# An antibody Fv against an ApeA N-terminal domain-containing protein

Target sequence: MDDLNDFYRNITFFKEYDGNSFIGRWLDYSEWNDFEYFKLEKSLLNIARMYSEKGELEQDILIGVMRIIELMMVSNWGRFEINDLDIYARYERFKYVLARLFFKEDIFLDEFDCQPKIKK

Starting Fv sequence: VH: QITLKESGPTLVKPTQTLTLTCTFSGFSLSIRGPFSSWIRQPPGKALEWLASIFRNDKKYNNPSLKSRLTVTKDTSKNQVVLTMTNMDPVDTATYYCARGIIDVETLENIMIWGQGTLVTVSS VL: DIQMTQSPSSLSTSVGDRVTITCRASQDIYNFLAWYQQKPGKAPKLLIYAASTLLSGVASRFSGSGSGTDFTFTISSLQPEDVATYFCQQFFGPTDTFGQGTKLEIK

A model of the two together, with the target as the first chain:
Amino acid sequence: MDDLNDFYRNITFFKEYDGNSFIGRWLDYSEWNDFEYFKLEKSLLNIARMYSEKGELEQDILIGVMRIIELMMVSNWGRFEINDLDIYARYERFKYVLARLFFKEDIFLDEFDCQPKIKK
Amino acid sequence: QITLKESGPTLVKPTQTLTLTCTFSGFSLSIRGPFSSWIRQPPGKALEWLASIFRNDKKYNNPSLKSRLTVTKDTSKNQVVLTMTNMDPVDTATYYCARGIIDVETLENIMIWGQGTLVTVSS
Amino acid sequence: DIQMTQSPSSLSTSVGDRVTITCRASQDIYNFLAWYQQKPGKAPKLLIYAASTLLSGVASRFSGSGSGTDFTFTISSLQPEDVATYFCQQFFGPTDTFGQGTKLEIK
């Protein structure tokens, strides 16, 4: 349940929405925050595992994913503060992670060799 | 509708400090505003960006104007303030405030401008 | 500092004609370029965002194209209400640079 909260925190029309989430910082600060991204990615991979087990996704998950994509695409990517980050490569990894939500069988997601640098 | 209005003196003397205030109104919950900017336009000339301030207080100044510019905000008053030191007649221009916004309901990314205020620098 | 070079500086043509205005950036700015219309005594009005995206409510005769360093703004069929100054703006990174503008007039 806590892992799913990191997904819901990123959805602007849900009550869980948090301005310090990945999407919150994306919208308000023109920032790709790797720490918040990792929380979102982890929750998406957990959701993908649950889908693989159940064979169906909750409507909130589908609507939320569509919302995240909408908000990223409307944003001014050129105004993002880039500190040697390859924001386009990060987005390609994110799309690959999202594709996992819809596949019931294993696919070779790890063949996509673009990973954000995450400070531990 | 979001509206912006510039306020401050319209006449300053050389060497004086100019302080301009931009007041925002008409917010809705669907509007995200990642930054505010100040831009000027000398009569008959091109637009020149001066400074920007983001919601997290990150600030960017036009390097050609160096330390003459200070931009601040007062969120309780919905205001952004530009301070420009050591004014000179070449600084005579219309000064605009602007705000880059994203409307999450209409999925639009736009720049909203105030009407502008003409500031004349002369003895 | 990213410099924007806009041409021509002025253009006089007839109603119904095709108008072409160009901007060149001093470095690769991908598609992070906007086009504005400004009428005398008024604030600039954004027409085109991200090089080619027309804002809602903007007439379809306006278009933009290009990427990298070379960008083109086009009015397919000039109308009397299009008399204005047009200019580009780069928004790659946190700083902005504007083209010097093109004054468009009707003969």

## The site

The target is an ApeA N-terminal domain-containing protein from Pseudomonadota. In the starting design, the heavy-chain loops CDR-H1 and CDR-H2 cover target Leu27, Asp28 and Tyr29, while CDR-H3 lies along the largely helical stretch from Arg67 to Ser75. The light-chain loops meet target Asn76 to Arg79, and both chains touch Arg79.

All structures and binding effects described here are computed, not measured. Residues are numbered sequentially along each chain, without an antibody numbering scheme. Each variant is built on and compared with the baseline, the best design so far.

## Heavy-chain loops facing target Leu27 and Val74

Heavy-chain Pro34 to Arg is predicted to weaken binding greatly. The proline only grazes target Leu27, Asp28 and Ser30, and the arginine variant cannot be placed reliably on the target. Proline may matter more for shaping CDR-H1 than for its contacts, or arginine may be too long for the space.

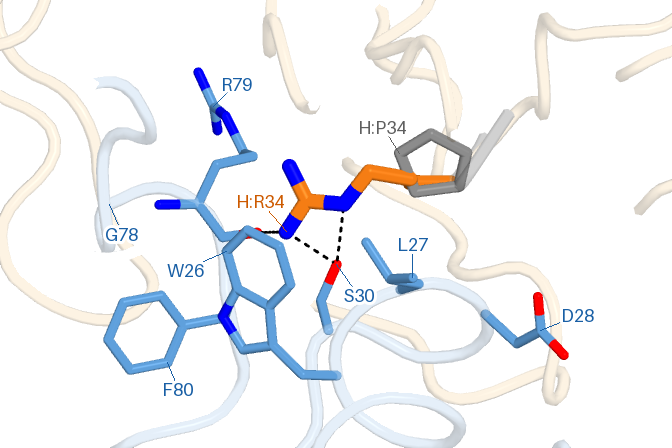
Heavy-chain Pro34 to Arg, with the old side chain in gray, the new one in orange and target residues including Leu27, Asp28 and Ser30 in blue. Dashes in these pictures mark polar contacts in a single prediction; the text counts only contacts that most of the models share.

Heavy-chain Arg32 to Ser, compared with the baseline, is predicted to reduce affinity sharply. The arginine rests against target Leu27, and with serine no dependable binding arrangement emerges. Arginine's long hydrocarbon stem can cover a leucine, which serine is probably too short to reach.

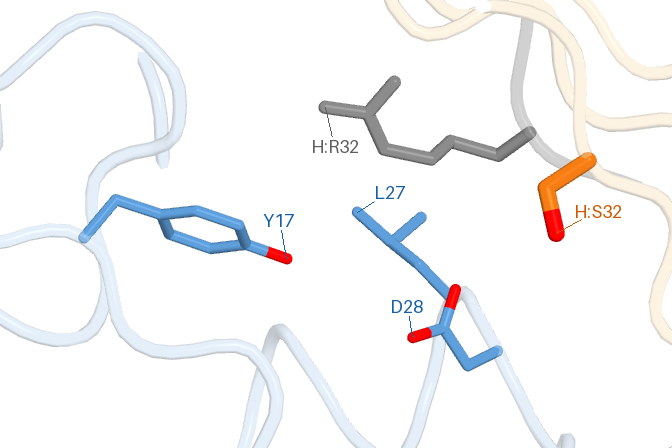
Heavy-chain Arg32 to Ser beside target Tyr17, Leu27 and Asp28.

Swapping heavy-chain Asn109 to Pro is expected to make the Fv bind far worse. This CDR-H3 asparagine lies against target Val74 and hydrogen-bonds to its backbone, whereas the variant has no well-defined position on the target. Proline cannot donate a hydrogen bond and also constrains the loop, and either could account for the loss.

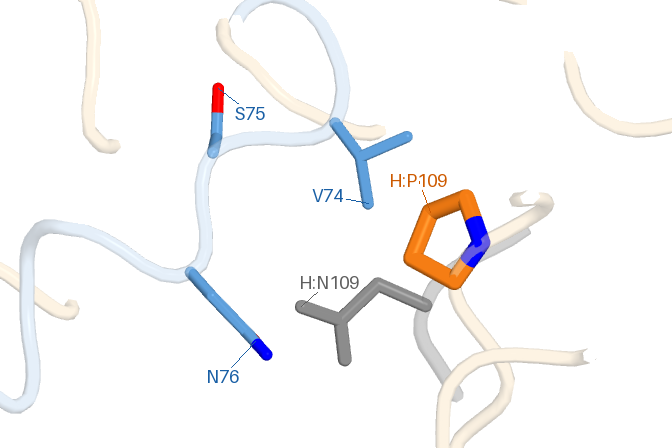
Heavy-chain Asn109 to Pro near target Val74, Ser75 and Asn76.

## CDR-H2 and the two CDR3 loops

Heavy-chain Phe54 to His together with light-chain Phe91 to Arg weakens predicted binding. In the baseline, Phe54 brushes target Tyr29 and Ser30, and Phe91 sits against target Asn76 and Arg79. The variant's contacts are too uncertain to read. A new positive charge beside target Arg79 is a plausible problem, but the effects of the two swaps cannot be separated.

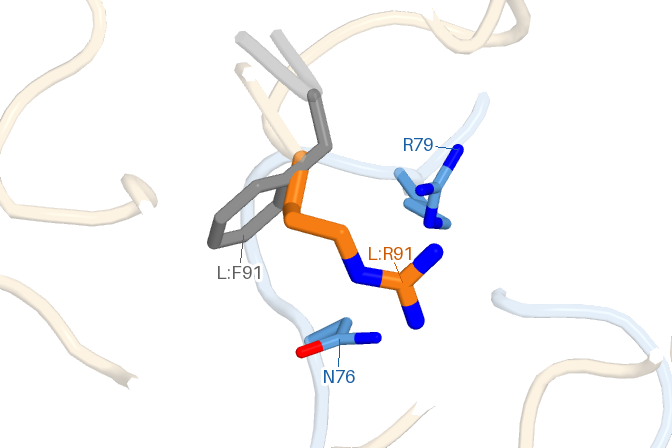
Light-chain Phe91 to Arg near target Asn76 and Arg79, with the variant laid onto the baseline's pose.

Heavy-chain Phe54 to Tyr with heavy-chain Val104 to Ile is predicted to enhance affinity, and this variant becomes the baseline. Ile104 keeps valine's backbone hydrogen bond to target Arg67 and its contact with Leu71, and also reaches target Thr12 and Leu27. Its extra carbon appears to fill a mostly nonpolar recess. Position 54 still makes only light contact, now with target Ser30 and Arg79, and light-chain Phe91 loses its packing against target Asn76. The contacts change more at 104, but the gain belongs to the pair.

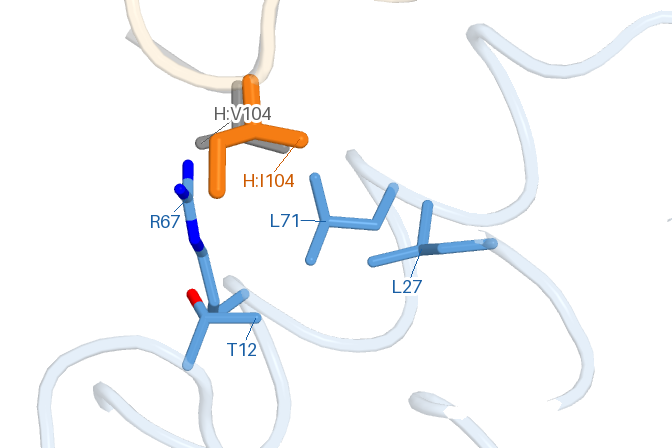
Heavy-chain Val104 to Ile among target Thr12, Leu27, Arg67 and Leu71.

Combining heavy-chain Arg32 to Tyr and heavy-chain Ile104 to Trp is expected to make the Fv bind much worse. In this baseline Arg32 both covers target Leu27 and forms a salt bridge with Asp28, while Ile104 fits among target Thr12, Leu27 and Leu71. No convincing complex forms with the swaps. Tryptophan may overfill the recess, though the loss of arginine could also contribute.

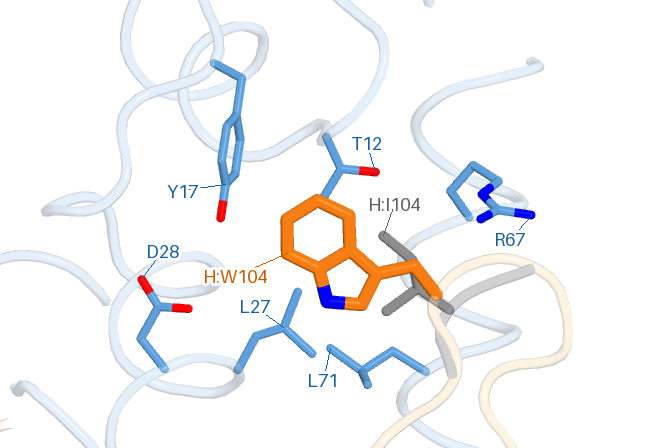
Heavy-chain Ile104 to Trp with target residues including Thr12, Leu27, Arg67 and Leu71.

## CDR-H1 beside target Leu27 and Asp28

Heavy-chain Pro34 to Arg, now on the baseline carrying Tyr54 and Ile104, again greatly weakens predicted binding. The proline's faint contacts with target Leu27, Asp28 and Ser30 give way to an unresolved interface. The repeat suggests a local problem of shape or space that the improvement elsewhere does not offset.

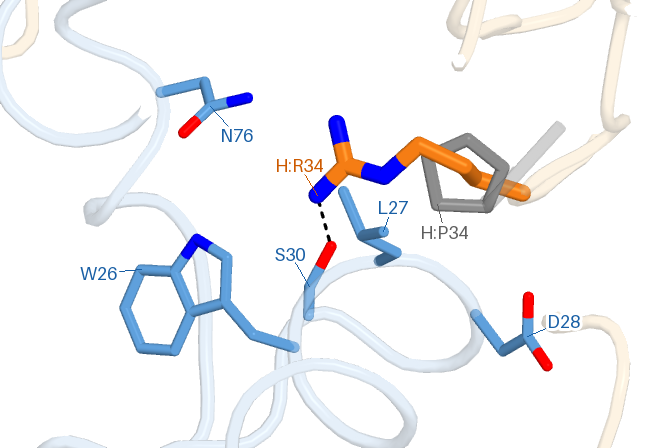
Heavy-chain Pro34 to Arg beside target Trp26, Leu27, Asp28, Ser30 and Asn76.

Heavy-chain Arg32 to Asn is predicted to leave affinity far below the baseline's. Arginine engages both target Leu27 and Asp28, and the asparagine variant finds no reliable fit. Like serine, asparagine is short, polar and uncharged, so it probably replaces neither the nonpolar contact nor the salt bridge.

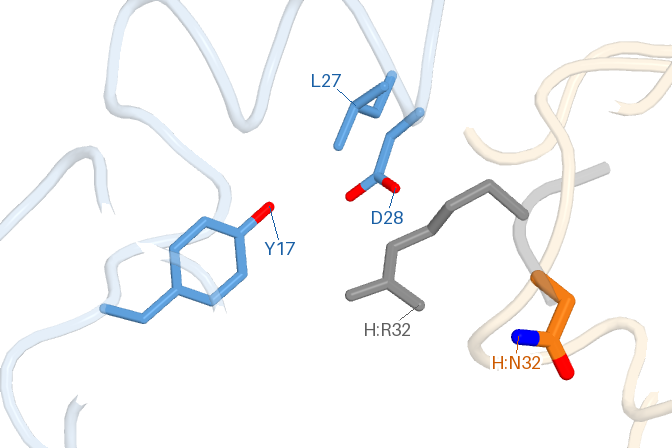
Heavy-chain Arg32 to Asn near target Tyr17, Leu27 and Asp28.

With heavy-chain Arg32 to Tyr and light-chain Phe92 to Thr, the Fv is expected to bind about as before, so the baseline stays. Tyr32 keeps the contact with target Leu27 but not the salt bridge to Asp28. Thr92 only skims target Gly78, where Phe92 packs against it and makes backbone hydrogen bonds with Gly78 and Arg79. Elsewhere, heavy-chain Pro34 meets target Tyr29, and heavy-chain Ile102 shifts from target Ser75 to Leu27.

Covering Leu27 may therefore matter more at heavy-chain position 32 than charge does. The result also points to Trp104 as the likelier cause of the loss in the earlier Tyr32 variant, although neither swap is tested alone.

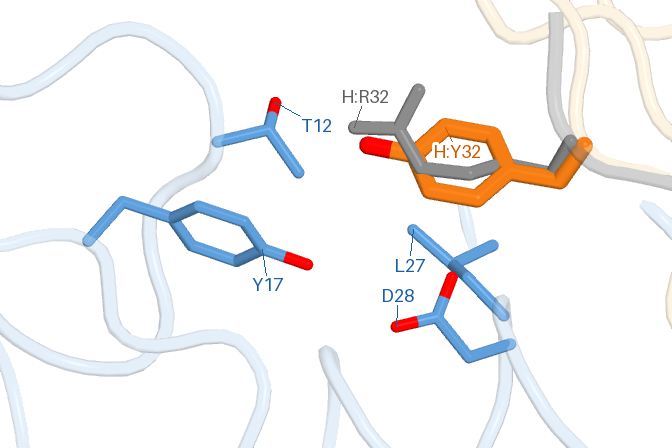
Heavy-chain Arg32 to Tyr beside target Thr12, Tyr17, Leu27 and Asp28.

## The target stretch from Val74 to Arg79

Light-chain Asp96 to Trp severely weakens modelled binding. The aspartate forms a salt bridge with target Arg79, and the tryptophan variant cannot be positioned with confidence. The likely cost is a lost charge pair, with a bulky ring added where both chains already surround the arginine.

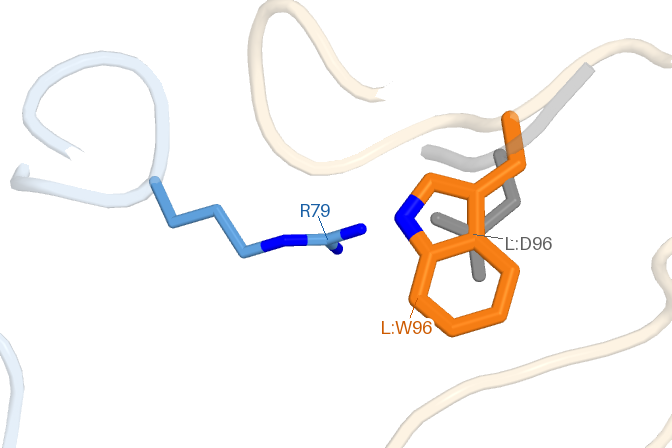
Light-chain Asp96 to Trp beside target Arg79, with the variant laid onto the baseline's pose.

Light-chain Tyr30 to Met with light-chain Pro94 to Gly is predicted to roughly preserve affinity, and neither swap is carried forward. Met30 settles against target Tyr88, which the tyrosine only grazes, while Gly94 gives up proline's slight contact with target Gly78 and Arg79. Heavy-chain Pro34 also gains contact with target Tyr29, and light-chain Phe91 with target Gly78. These changes may be minor or may cancel.

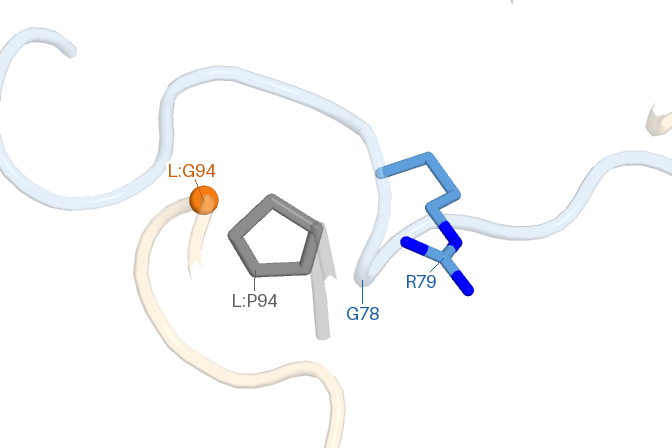
Light-chain Pro94 to Gly near target Gly78 and Arg79.

Swapping heavy-chain Glu108 to Tyr is expected to make the Fv bind far worse. The glutamate has only marginal contact with target Val74, yet the tyrosine variant yields no trustworthy complex. The contacts do not explain a loss this large.

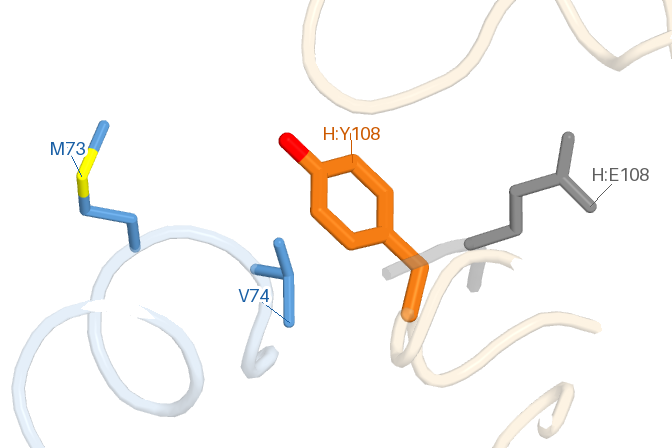
Heavy-chain Glu108 to Tyr beside target Met73 and Val74.

Light-chain Phe91 to Asp strengthens predicted binding and joins the baseline. The aspartate keeps phenylalanine's backbone hydrogen bond to target Asn76, and adds a side-chain hydrogen bond to Asn76 and a salt bridge with Arg79. Nearby, light-chain Phe92 gains contact with target Trp77 and the backbone of light-chain Pro94 hydrogen-bonds to target Arg79, while heavy-chain Ile102 leaves target Ser75.

This swap is made alone, so the gain is its own. A small acid appears to suit the neighbouring amide and positive charge better than a nonpolar ring does. That reading also fits the poorer prediction for the variant with arginine here.

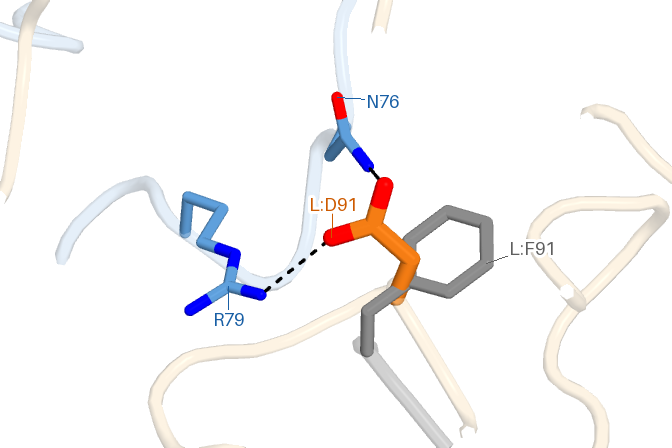
Light-chain Phe91 to Asp beside target Asn76 and Arg79.

## CDR-H3, CDR-H2 and their light-chain neighbours

Heavy-chain Ile101 to Val, compared with the baseline, is predicted to leave affinity about the same and is not kept. Neither side chain touches the target consistently, which probably explains why trimming a carbon matters so little.

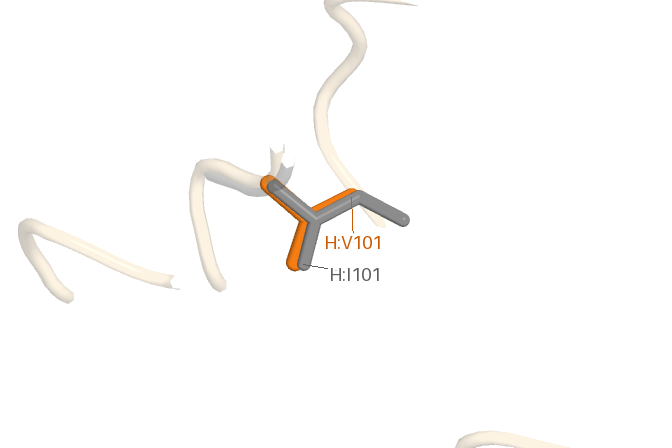
Heavy-chain Ile101 to Val, with no target residue close enough to be drawn.

Heavy-chain Tyr54 to Phe with light-chain Thr95 to Gln is expected to make the Fv bind worse. In the current baseline, Tyr54 lies against target Ser30 and Arg79 and hydrogen-bonds to Arg79. Phenylalanine keeps the packing but loses that bond, while light-chain position 95 stays at the fringe of Arg79 with either residue.

Light-chain Asp91 also trades its salt bridge with target Arg79 for a backbone hydrogen bond, and heavy-chain Asn109 loses a hydrogen bond to target Asn76. The tyrosine hydroxyl may help organise the polar network around Arg79, though a contribution from Gln95 cannot be excluded.

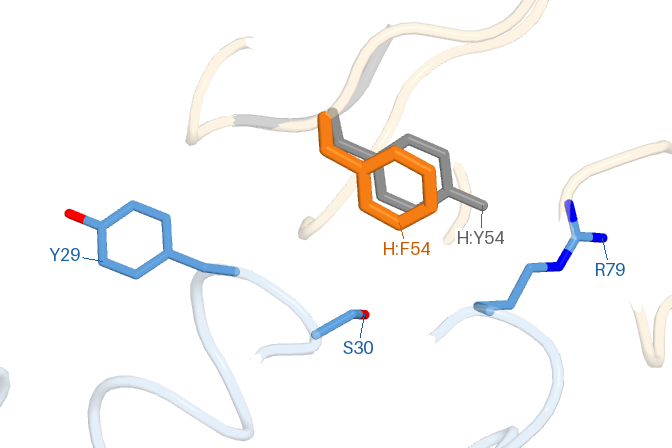
Heavy-chain Tyr54 to Phe near target Tyr29, Ser30 and Arg79.

Heavy-chain Leu107 to Tyr together with light-chain Phe32 to Leu greatly weakens computed binding. Leu107 rests on target Glu70, and tyrosine extends that contact to Leu27, Arg67 and Leu71. Light-chain Leu32, however, only brushes target Ser75, Asn76 and Trp77, whereas Phe32 sits firmly against Ser75 and Asn76. Light-chain Asp91 also loses its backbone hydrogen bond to target Asn76.

New contacts from heavy-chain Arg55 to the backbone of target Asp28 and from light-chain Tyr30 to target Trp77 do not rescue the variant. Loosening around Asn76 may outweigh the gains, or the tyrosine may crowd the target helix. Touching more of the target does not guarantee a better prediction.

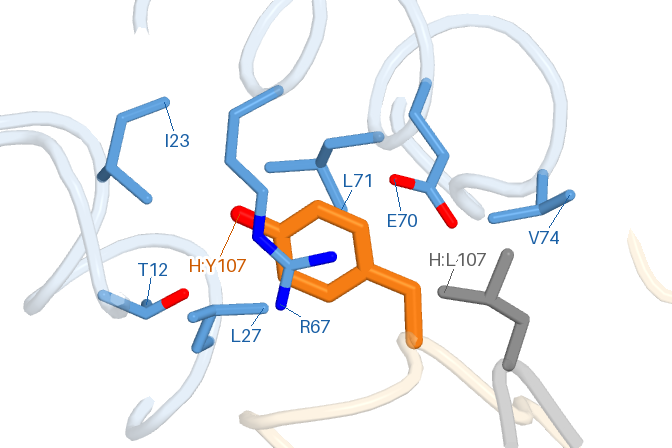
Heavy-chain Leu107 to Tyr with target residues including Leu27, Arg67, Glu70 and Leu71.

Heavy-chain Asn109 to Thr is predicted to reduce affinity steeply from the baseline. The asparagine hydrogen-bonds to both target Asn76 and the backbone of Val74, and the threonine variant has no clear placement. Threonine is polar but shorter and branched. Taken with the proline result, this suggests that the position depends on the reach and geometry of the amide.

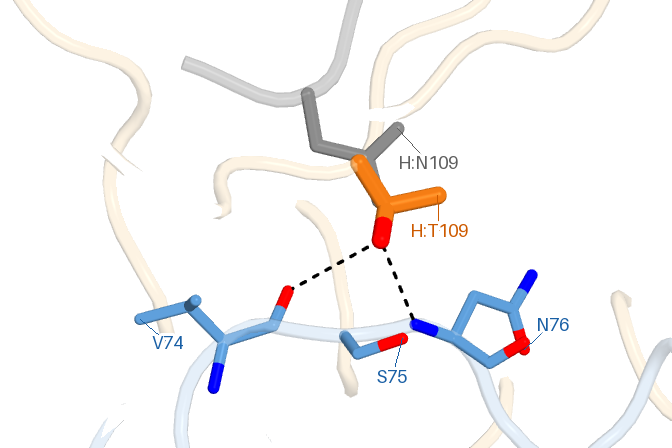
Heavy-chain Asn109 to Thr beside target Val74, Ser75 and Asn76.

## The whole interface

The best design carries heavy-chain Phe54 to Tyr, heavy-chain Val104 to Ile and light-chain Phe91 to Asp. It is predicted to bind far better than the starting Fv, with moderate confidence in the modelled interface.

Final Fv sequence: VH: QITLKESGPTLVKPTQTLTLTCTFSGFSLSIRGPFSSWIRQPPGKALEWLASIYRNDKKYNNPSLKSRLTVTKDTSKNQVVLTMTNMDPVDTATYYCARGIIDIETLENIMIWGQGTLVTVSS VL: DIQMTQSPSSLSTSVGDRVTITCRASQDIYNFLAWYQQKPGKAPKLLIYAASTLLSGVASRFSGSGSGTDFTFTISSLQPEDVATYFCQQDFGPTDTFGQGTKLEIK

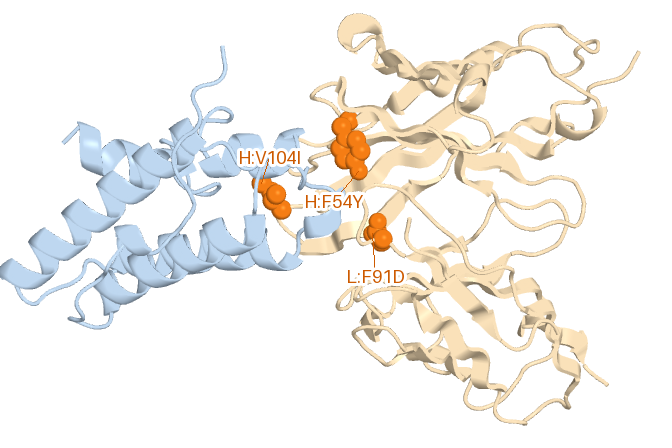
The whole final complex, with the target in pale blue, the Fv in pale orange and the side chains that differ from the start as orange spheres.

The predictions favor a binder that surrounds target Arg79 with acids and hydrogen-bond partners. Light-chain Asp91 and Asp96 supply the salt bridges, heavy-chain Tyr54 adds a ring and a hydroxyl, and heavy-chain Phe35 and the backbone of light-chain Phe92 and Pro94 complete the setting. Alongside, target Val74 to Asn76 is best served by the amide of heavy-chain Asn109, probably helped by the ring of light-chain Phe32.

Around target Leu27, they favor nonpolar surface of a fitting size: a medium branched side chain such as isoleucine at heavy-chain 104, and a long or aromatic one at heavy-chain 32. Arginine at 32 also joins heavy-chain Arg55 in pairing with target Asp28.

The predictions argue against short polar residues at heavy-chain 32, proline or threonine at heavy-chain 109, and tryptophan in place of light-chain Asp96. Heavy-chain Pro34 and Glu108 are best kept despite their slight contacts. On the less direct evidence of paired swaps, large aromatics at heavy-chain 104 and 107 and a positive charge at light-chain 91 are also best avoided.